# Mutating a minibinder against a CMP/dCMP deaminase

The target was the CMP/dCMP deaminase zinc-binding protein from *Haliscomenobacter*.

Target sequence: MLNSSLHPFFLRCHELAATSAELGNPPVGAVLIRDGLIIAEGLELARSSGDVTRHAEIEAIRAAVHILKTSDLSDCELITTHEPCVMCAYAIRHYRIRRVVYELAVPTVGGVSSKFPVLSDPTFWEARPVPEIHLGF

Starting binder sequence: DDDEEKEELHKALVYLAAIIYYEYFVHEYGLSNKKAYAKGMKKAKKMTTEESMKFIREYLASQ

All structures and binding outcomes described here were computed rather than measured.

## L9F

Leu9, in the binder's first helix, lay against target Leu2 and His7. Replacing it with phenylalanine did essentially nothing to predicted binding. The ring kept the His7 contact but lost Leu2, while binder Glu8 gained a backbone hydrogen bond with His7, possibly an even trade. The starting design remained the parent.

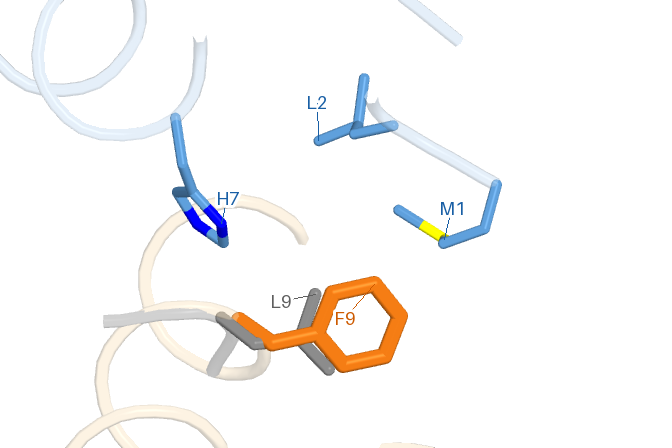
L9F beside target Met1, Leu2 and His7, with the old side chain gray, the new one orange and target residues blue. The close-ups each come from a single predicted structure, whose polar contacts are dashed; the text goes by what most predictions agree on, which may be fewer bonds.

## I19T

Binder Ile19, also in helix 1, touched target Pro27, His82 and Leu104. As a result of its mutation to threonine, predicted affinity increased. Thr19 reached only Leu104; elsewhere, binder Tyr15 gained target Glu15 and binder Leu13 lost target Phe137. The smaller, more polar side chain may have relieved crowding and let the helix settle. This mutant became the parent.

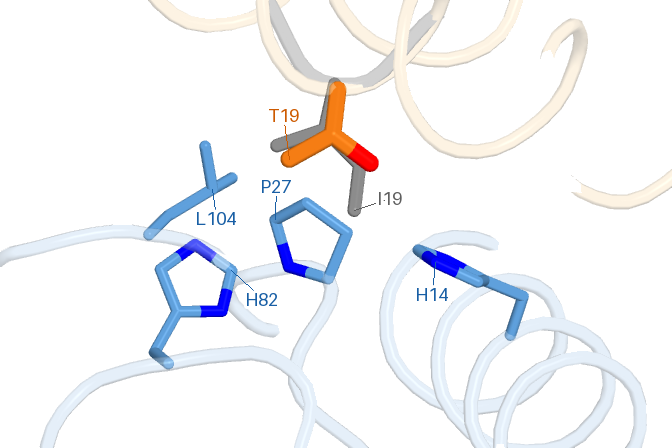
I19T with target His14, Pro27, His82 and Leu104.

## Y22Q

The Y22Q mutant replaced a helix 1 tyrosine that rested on target Pro27. It was predicted to be a much weaker binder than the parent. Glutamine still touched Pro27, so the loss probably reflected the quality of the contact: an aromatic ring offers proline a broad, flat face that a flexible amide cannot match. Tyr22 was retained.

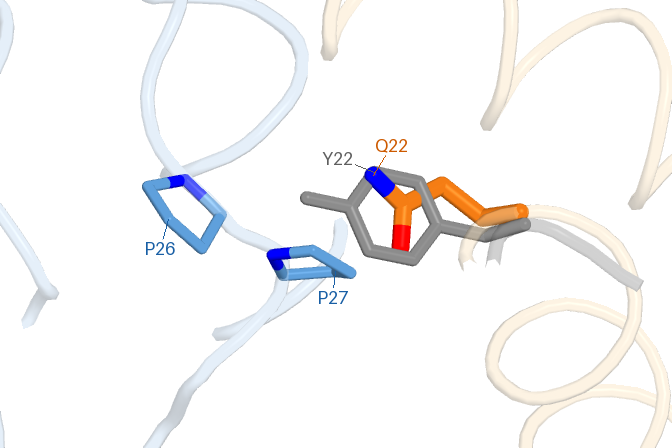
Y22Q beside target Pro26 and Pro27.

## Y15F

Binder Tyr15 contacted Leu11, His14 and Glu15 along a target helix. Removing its hydroxyl through Y15F appeared inconsequential for modelled binding. Phenylalanine kept the same partners, suggesting that the ring did the work. The parent was unchanged.

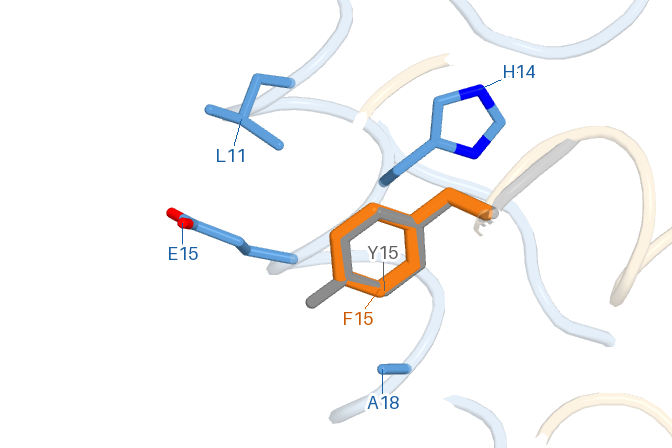
Y15F with target Leu11, His14, Glu15 and Ala18.

## L16M/I56T

Binder Leu16, which sat among target His14, Glu103, Leu104 and Phe137, became methionine. Binder Ile56, which met Phe137 from helix 3, became threonine. Predicted engagement of the target waned, and the pair was dropped. Both new residues kept the old partners. Methionine's flexibility or threonine's smaller nonpolar surface could have been responsible, but neither mutation was tested alone.

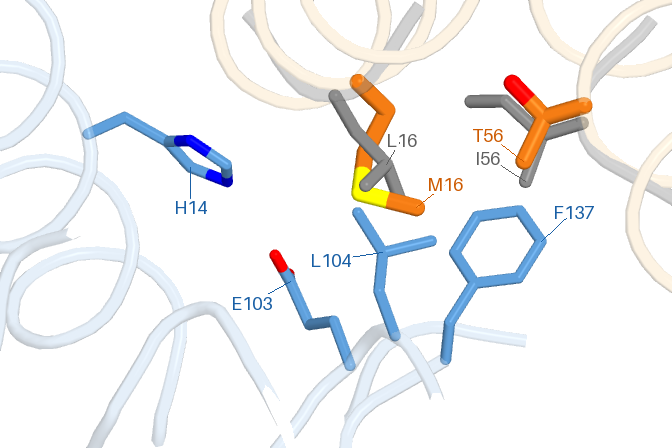
L16M/I56T with target His14, Glu103, Leu104 and Phe137.

## K11R

Binder Lys11 only grazed target Leu11. Taken on its own, K11R appeared neutral for predicted binding and was not kept. Arginine lay against Leu11 and formed a salt bridge with target Glu15, but the cost of ordering and desolvating a long, charged side chain may have cancelled the gain.

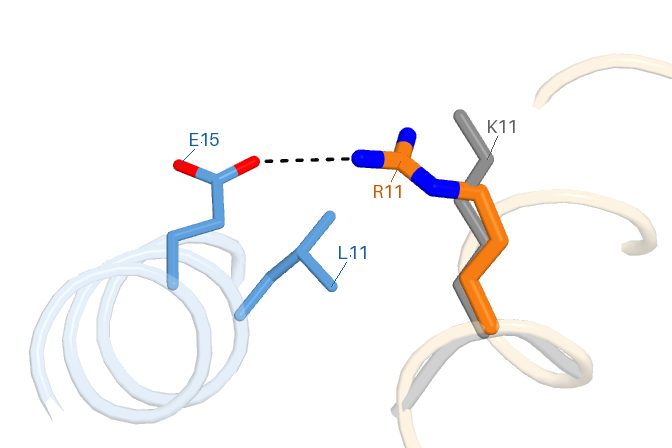
K11R beside target Leu11 and Glu15.

## T19H

Binder Thr19, whose partner was target Leu104, was changed to histidine. The effect was to reduce predicted binding sharply, so threonine stayed. His19 added contacts with target Pro27 and His82, including a hydrogen bond to the latter. However, binder Tyr15 lost target Glu15 and binder Arg57 lost target Phe137, as though the bulky ring had shifted the binder.

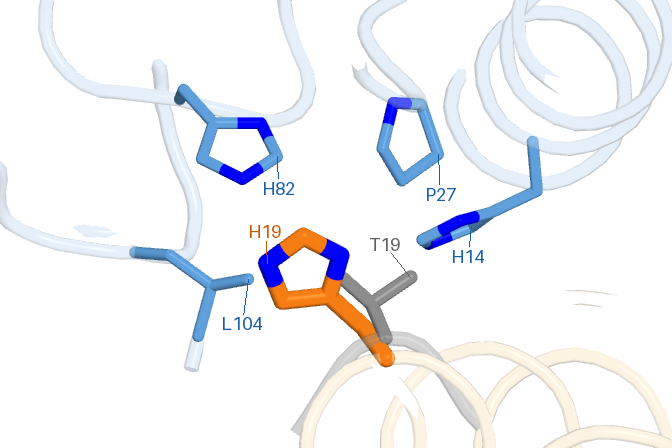
T19H with target His14, Pro27, His82 and Leu104.

## K11H/Y59W

Binder Lys11 and Tyr59 made only glancing contact with target Leu11 and Leu104, respectively. When they became histidine and tryptophan, computed affinity decreased. The new side chains remained just as peripheral, and the contacts did not explain the loss. Neither mutation was carried forward.

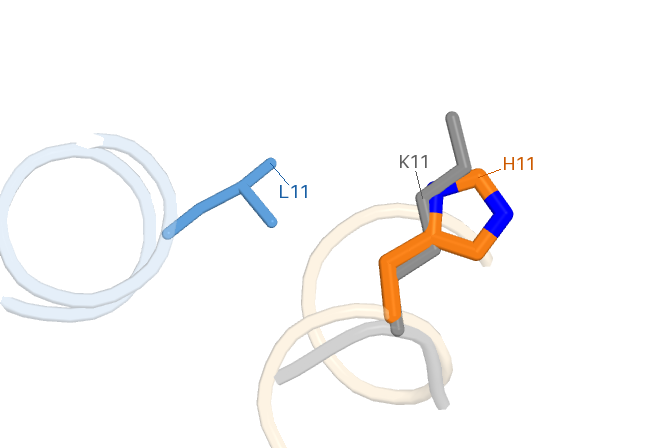
K11H beside target Leu11.

## L16K/K34D

This mutant put lysine in place of binder Leu16, the neighbor of target His14, Glu103, Leu104 and Phe137. It also put aspartate in place of Lys34, which formed a salt bridge from binder helix 2 to target Glu22. It was modelled as much weaker than the parent and was discarded.

Lys16 paired with Glu103 and reached target Met1 but lost His14 and Leu104. Asp34 gave up the salt bridge and placed a negative charge near Glu22. Lost nonpolar packing, charge repulsion or both could have contributed.

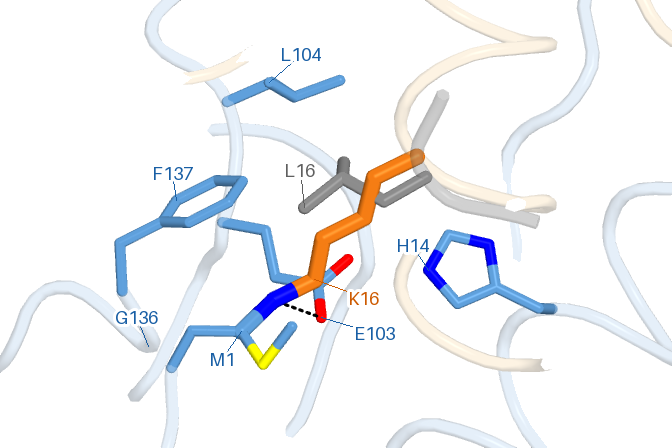
L16K with target Met1, His14, Glu103, Leu104, Gly136 and Phe137.

## L9F/L60E

Binder Leu9 touched target Leu2 and His7, while Leu60 in binder helix 3 touched target Phe137. Together, L9F and L60E appeared to matter little for predicted binding, and the parent stood. Phe9 again lost Leu2, Glu60 still met Phe137, and binder Glu5 gained a hydrogen bond to target Ser4. Glutamate's methylene groups may have substituted adequately for leucine.

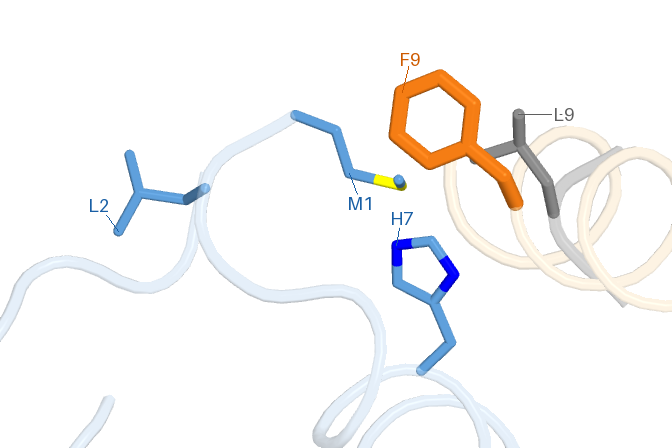
L9F with target Met1, Leu2 and His7.

## E23K

Glu23, in binder helix 1, lightly brushed target His82. With lysine in its place, predicted engagement intensified. Lys23 made only marginal contact with target His82 and Leu104, while binder Ala12 picked up target Met1. These contacts explained little, although the charge reversal may have improved longer-range electrostatics. E23K joined I19T in the parent.

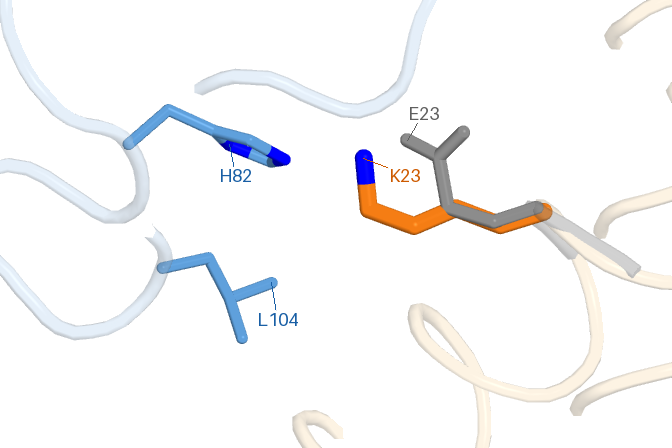
E23K beside target His82 and Leu104.

## L16R

Binder Leu16 still nestled among target His14, Glu103, Leu104 and Phe137. On its own, L16R appeared to disfavor predicted binding strongly, and the mutant was set aside. Arginine kept Phe137 and formed a salt bridge with Glu103, but left His14 and Leu104. Binder Ala12, Tyr15 and Arg57 also lost contacts. The ion pair apparently could not repay the lost packing in this parent.

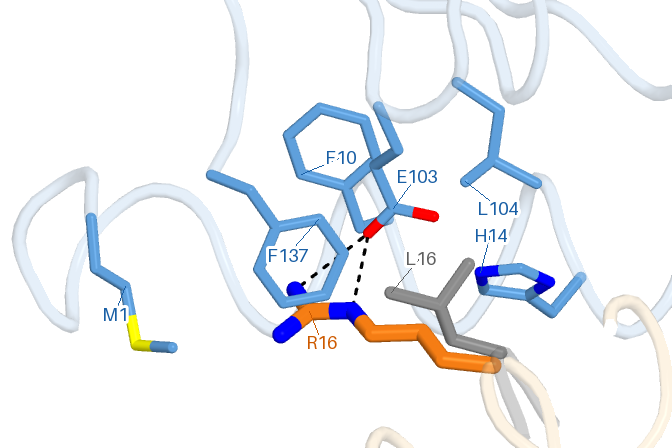
L16R with target Met1, Phe10, His14, Glu103, Leu104 and Phe137.

## T19I

Binder Thr19, in contact with target Leu104, was returned to isoleucine. The reversion reduced predicted binding and was not kept. Ile19 regained target Pro27 and His82, and binder Met53 reached target Phe137, but binder Tyr15 lost target Glu15. Both isoleucine and histidine had now trailed threonine despite touching more of the target, consistent with limited room at this position.

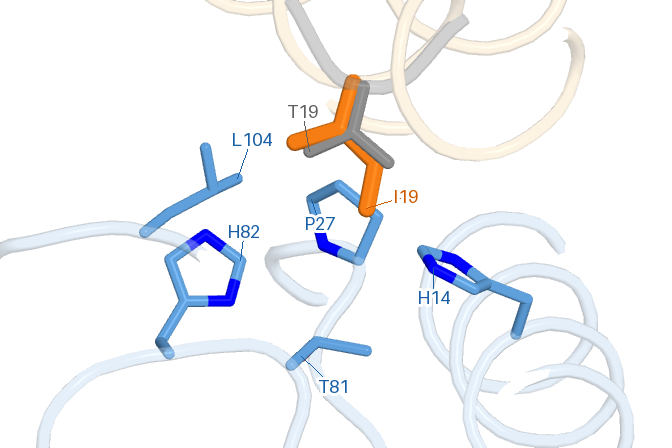
T19I with target His14, Pro27, Thr81, His82 and Leu104.

## A12L/L16R

Binder Ala12, which touched target Met1, became leucine. Binder Leu16, next to target His14, Glu103, Leu104 and Phe137, became arginine. As a result, predicted affinity increased, and the double mutant became the parent.

Leu12 fitted against target His7, Phe10 and Leu11, and binder Glu8 gained target His7 and Pro8. Arg16 again met Phe137 and paired with Glu103, now adding a hydrogen bond to the backbone of target Gly136. Some contacts lapsed, including that of binder Thr19 with Leu104.

Because L16R alone had fared so poorly in the same parent, A12L accounted for the turnaround, perhaps by anchoring the helix in a position that suited arginine. A12L was not tested alone, so whether Arg16 was preferable to leucine alongside it remained unknown.

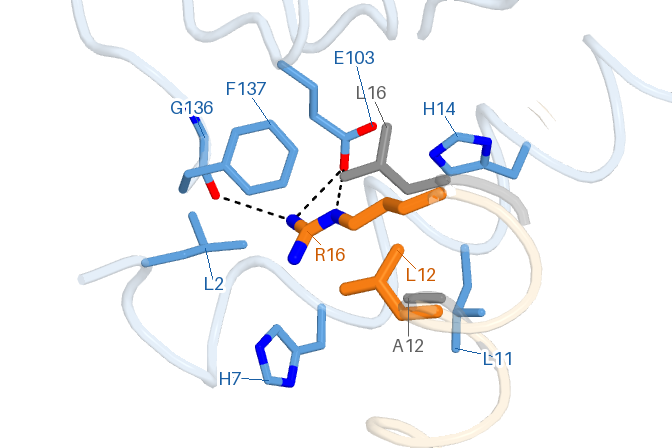
A12L/L16R with target Leu2, His7, Leu11, His14, Glu103, Gly136 and Phe137.

## L9Q

The L9Q mutant was built from the new parent, whose Leu9 touched target His7. It was predicted to bind neither more strongly nor more weakly, and leucine stayed. Gln9 kept the His7 contact. Tolerance of both glutamine and phenylalanine suggested that this position demanded no particular chemistry.

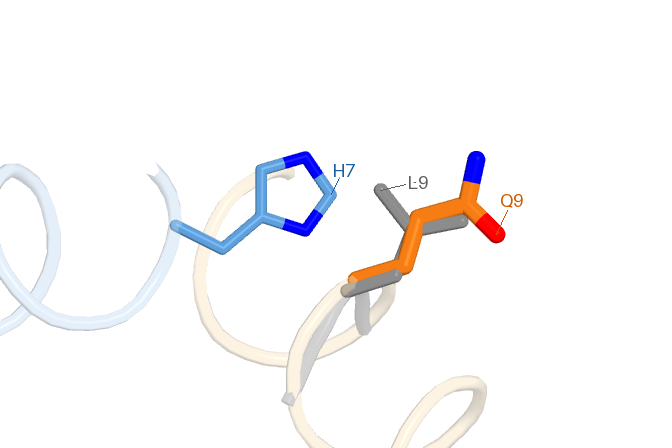
L9Q beside target His7.

## N33D

Asn33, in binder helix 2, lay along the target loop of Gly24, Asn25 and Pro26 and hydrogen-bonded to the Gly24 backbone. N33D appeared inconsequential for computed binding and was not adopted. Aspartate stayed against the loop but exchanged the hydrogen bond for a salt bridge with target Arg47, plausibly an interaction of similar worth.

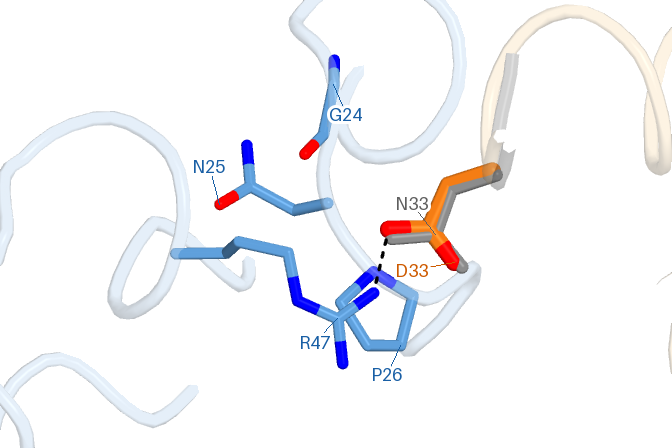
N33D with target Gly24, Asn25, Pro26 and Arg47.

## A12L/L16R/I19T/E23K

The best design carried A12L/L16R/I19T/E23K. It was predicted to bind much more strongly than the starting design, and its interface was modelled with confidence.

Final binder sequence: DDDEEKEELHKLLVYRAATIYYKYFVHEYGLSNKKAYAKGMKKAKKMTTEESMKFIREYLASQ

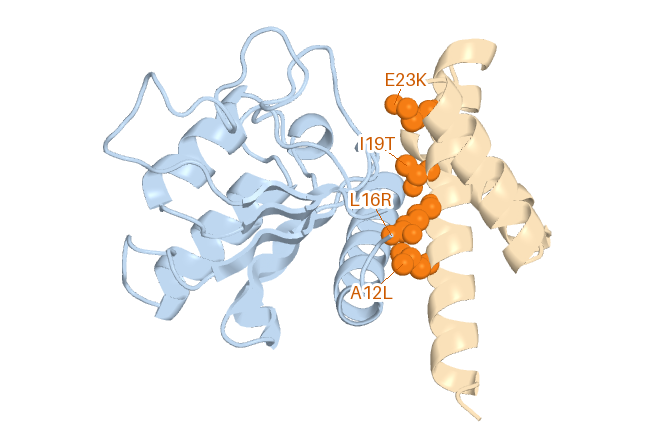
The final complex, with the target pale blue, the binder pale orange and side chains that differ from the start as orange spheres.

## What the predictions favored

Binder helix 1 carried most of the interface. The predictions favored leucine at position 12, tested only alongside Arg16, against target His7, Phe10 and Leu11. They preferred an aromatic ring to an amide at position 22, over target Pro27, and accepted tyrosine or phenylalanine at 15. Position 19 suited a small side chain such as threonine, and 23 suited lysine over glutamate. Position 16 suited leucine when 12 was alanine; arginine, paired with target Glu103, fared well only with Leu12.

In binder helix 2, asparagine or aspartate at 33 met the target's Gly24 loop, Lys34 paired with target Glu22, and the unvaried Tyr37 covered target Ala18, Ala21 and Pro27. From binder helix 3, Ile56 and Leu60 met target Phe137, with position 60 tolerating glutamate.

The predictions argued against bulk at binder position 19, loss of the ring at 22, and a positive charge at 16 without supporting packing. New salt bridges alone brought no predicted gain, so close nonpolar fit appeared the better guide for this target.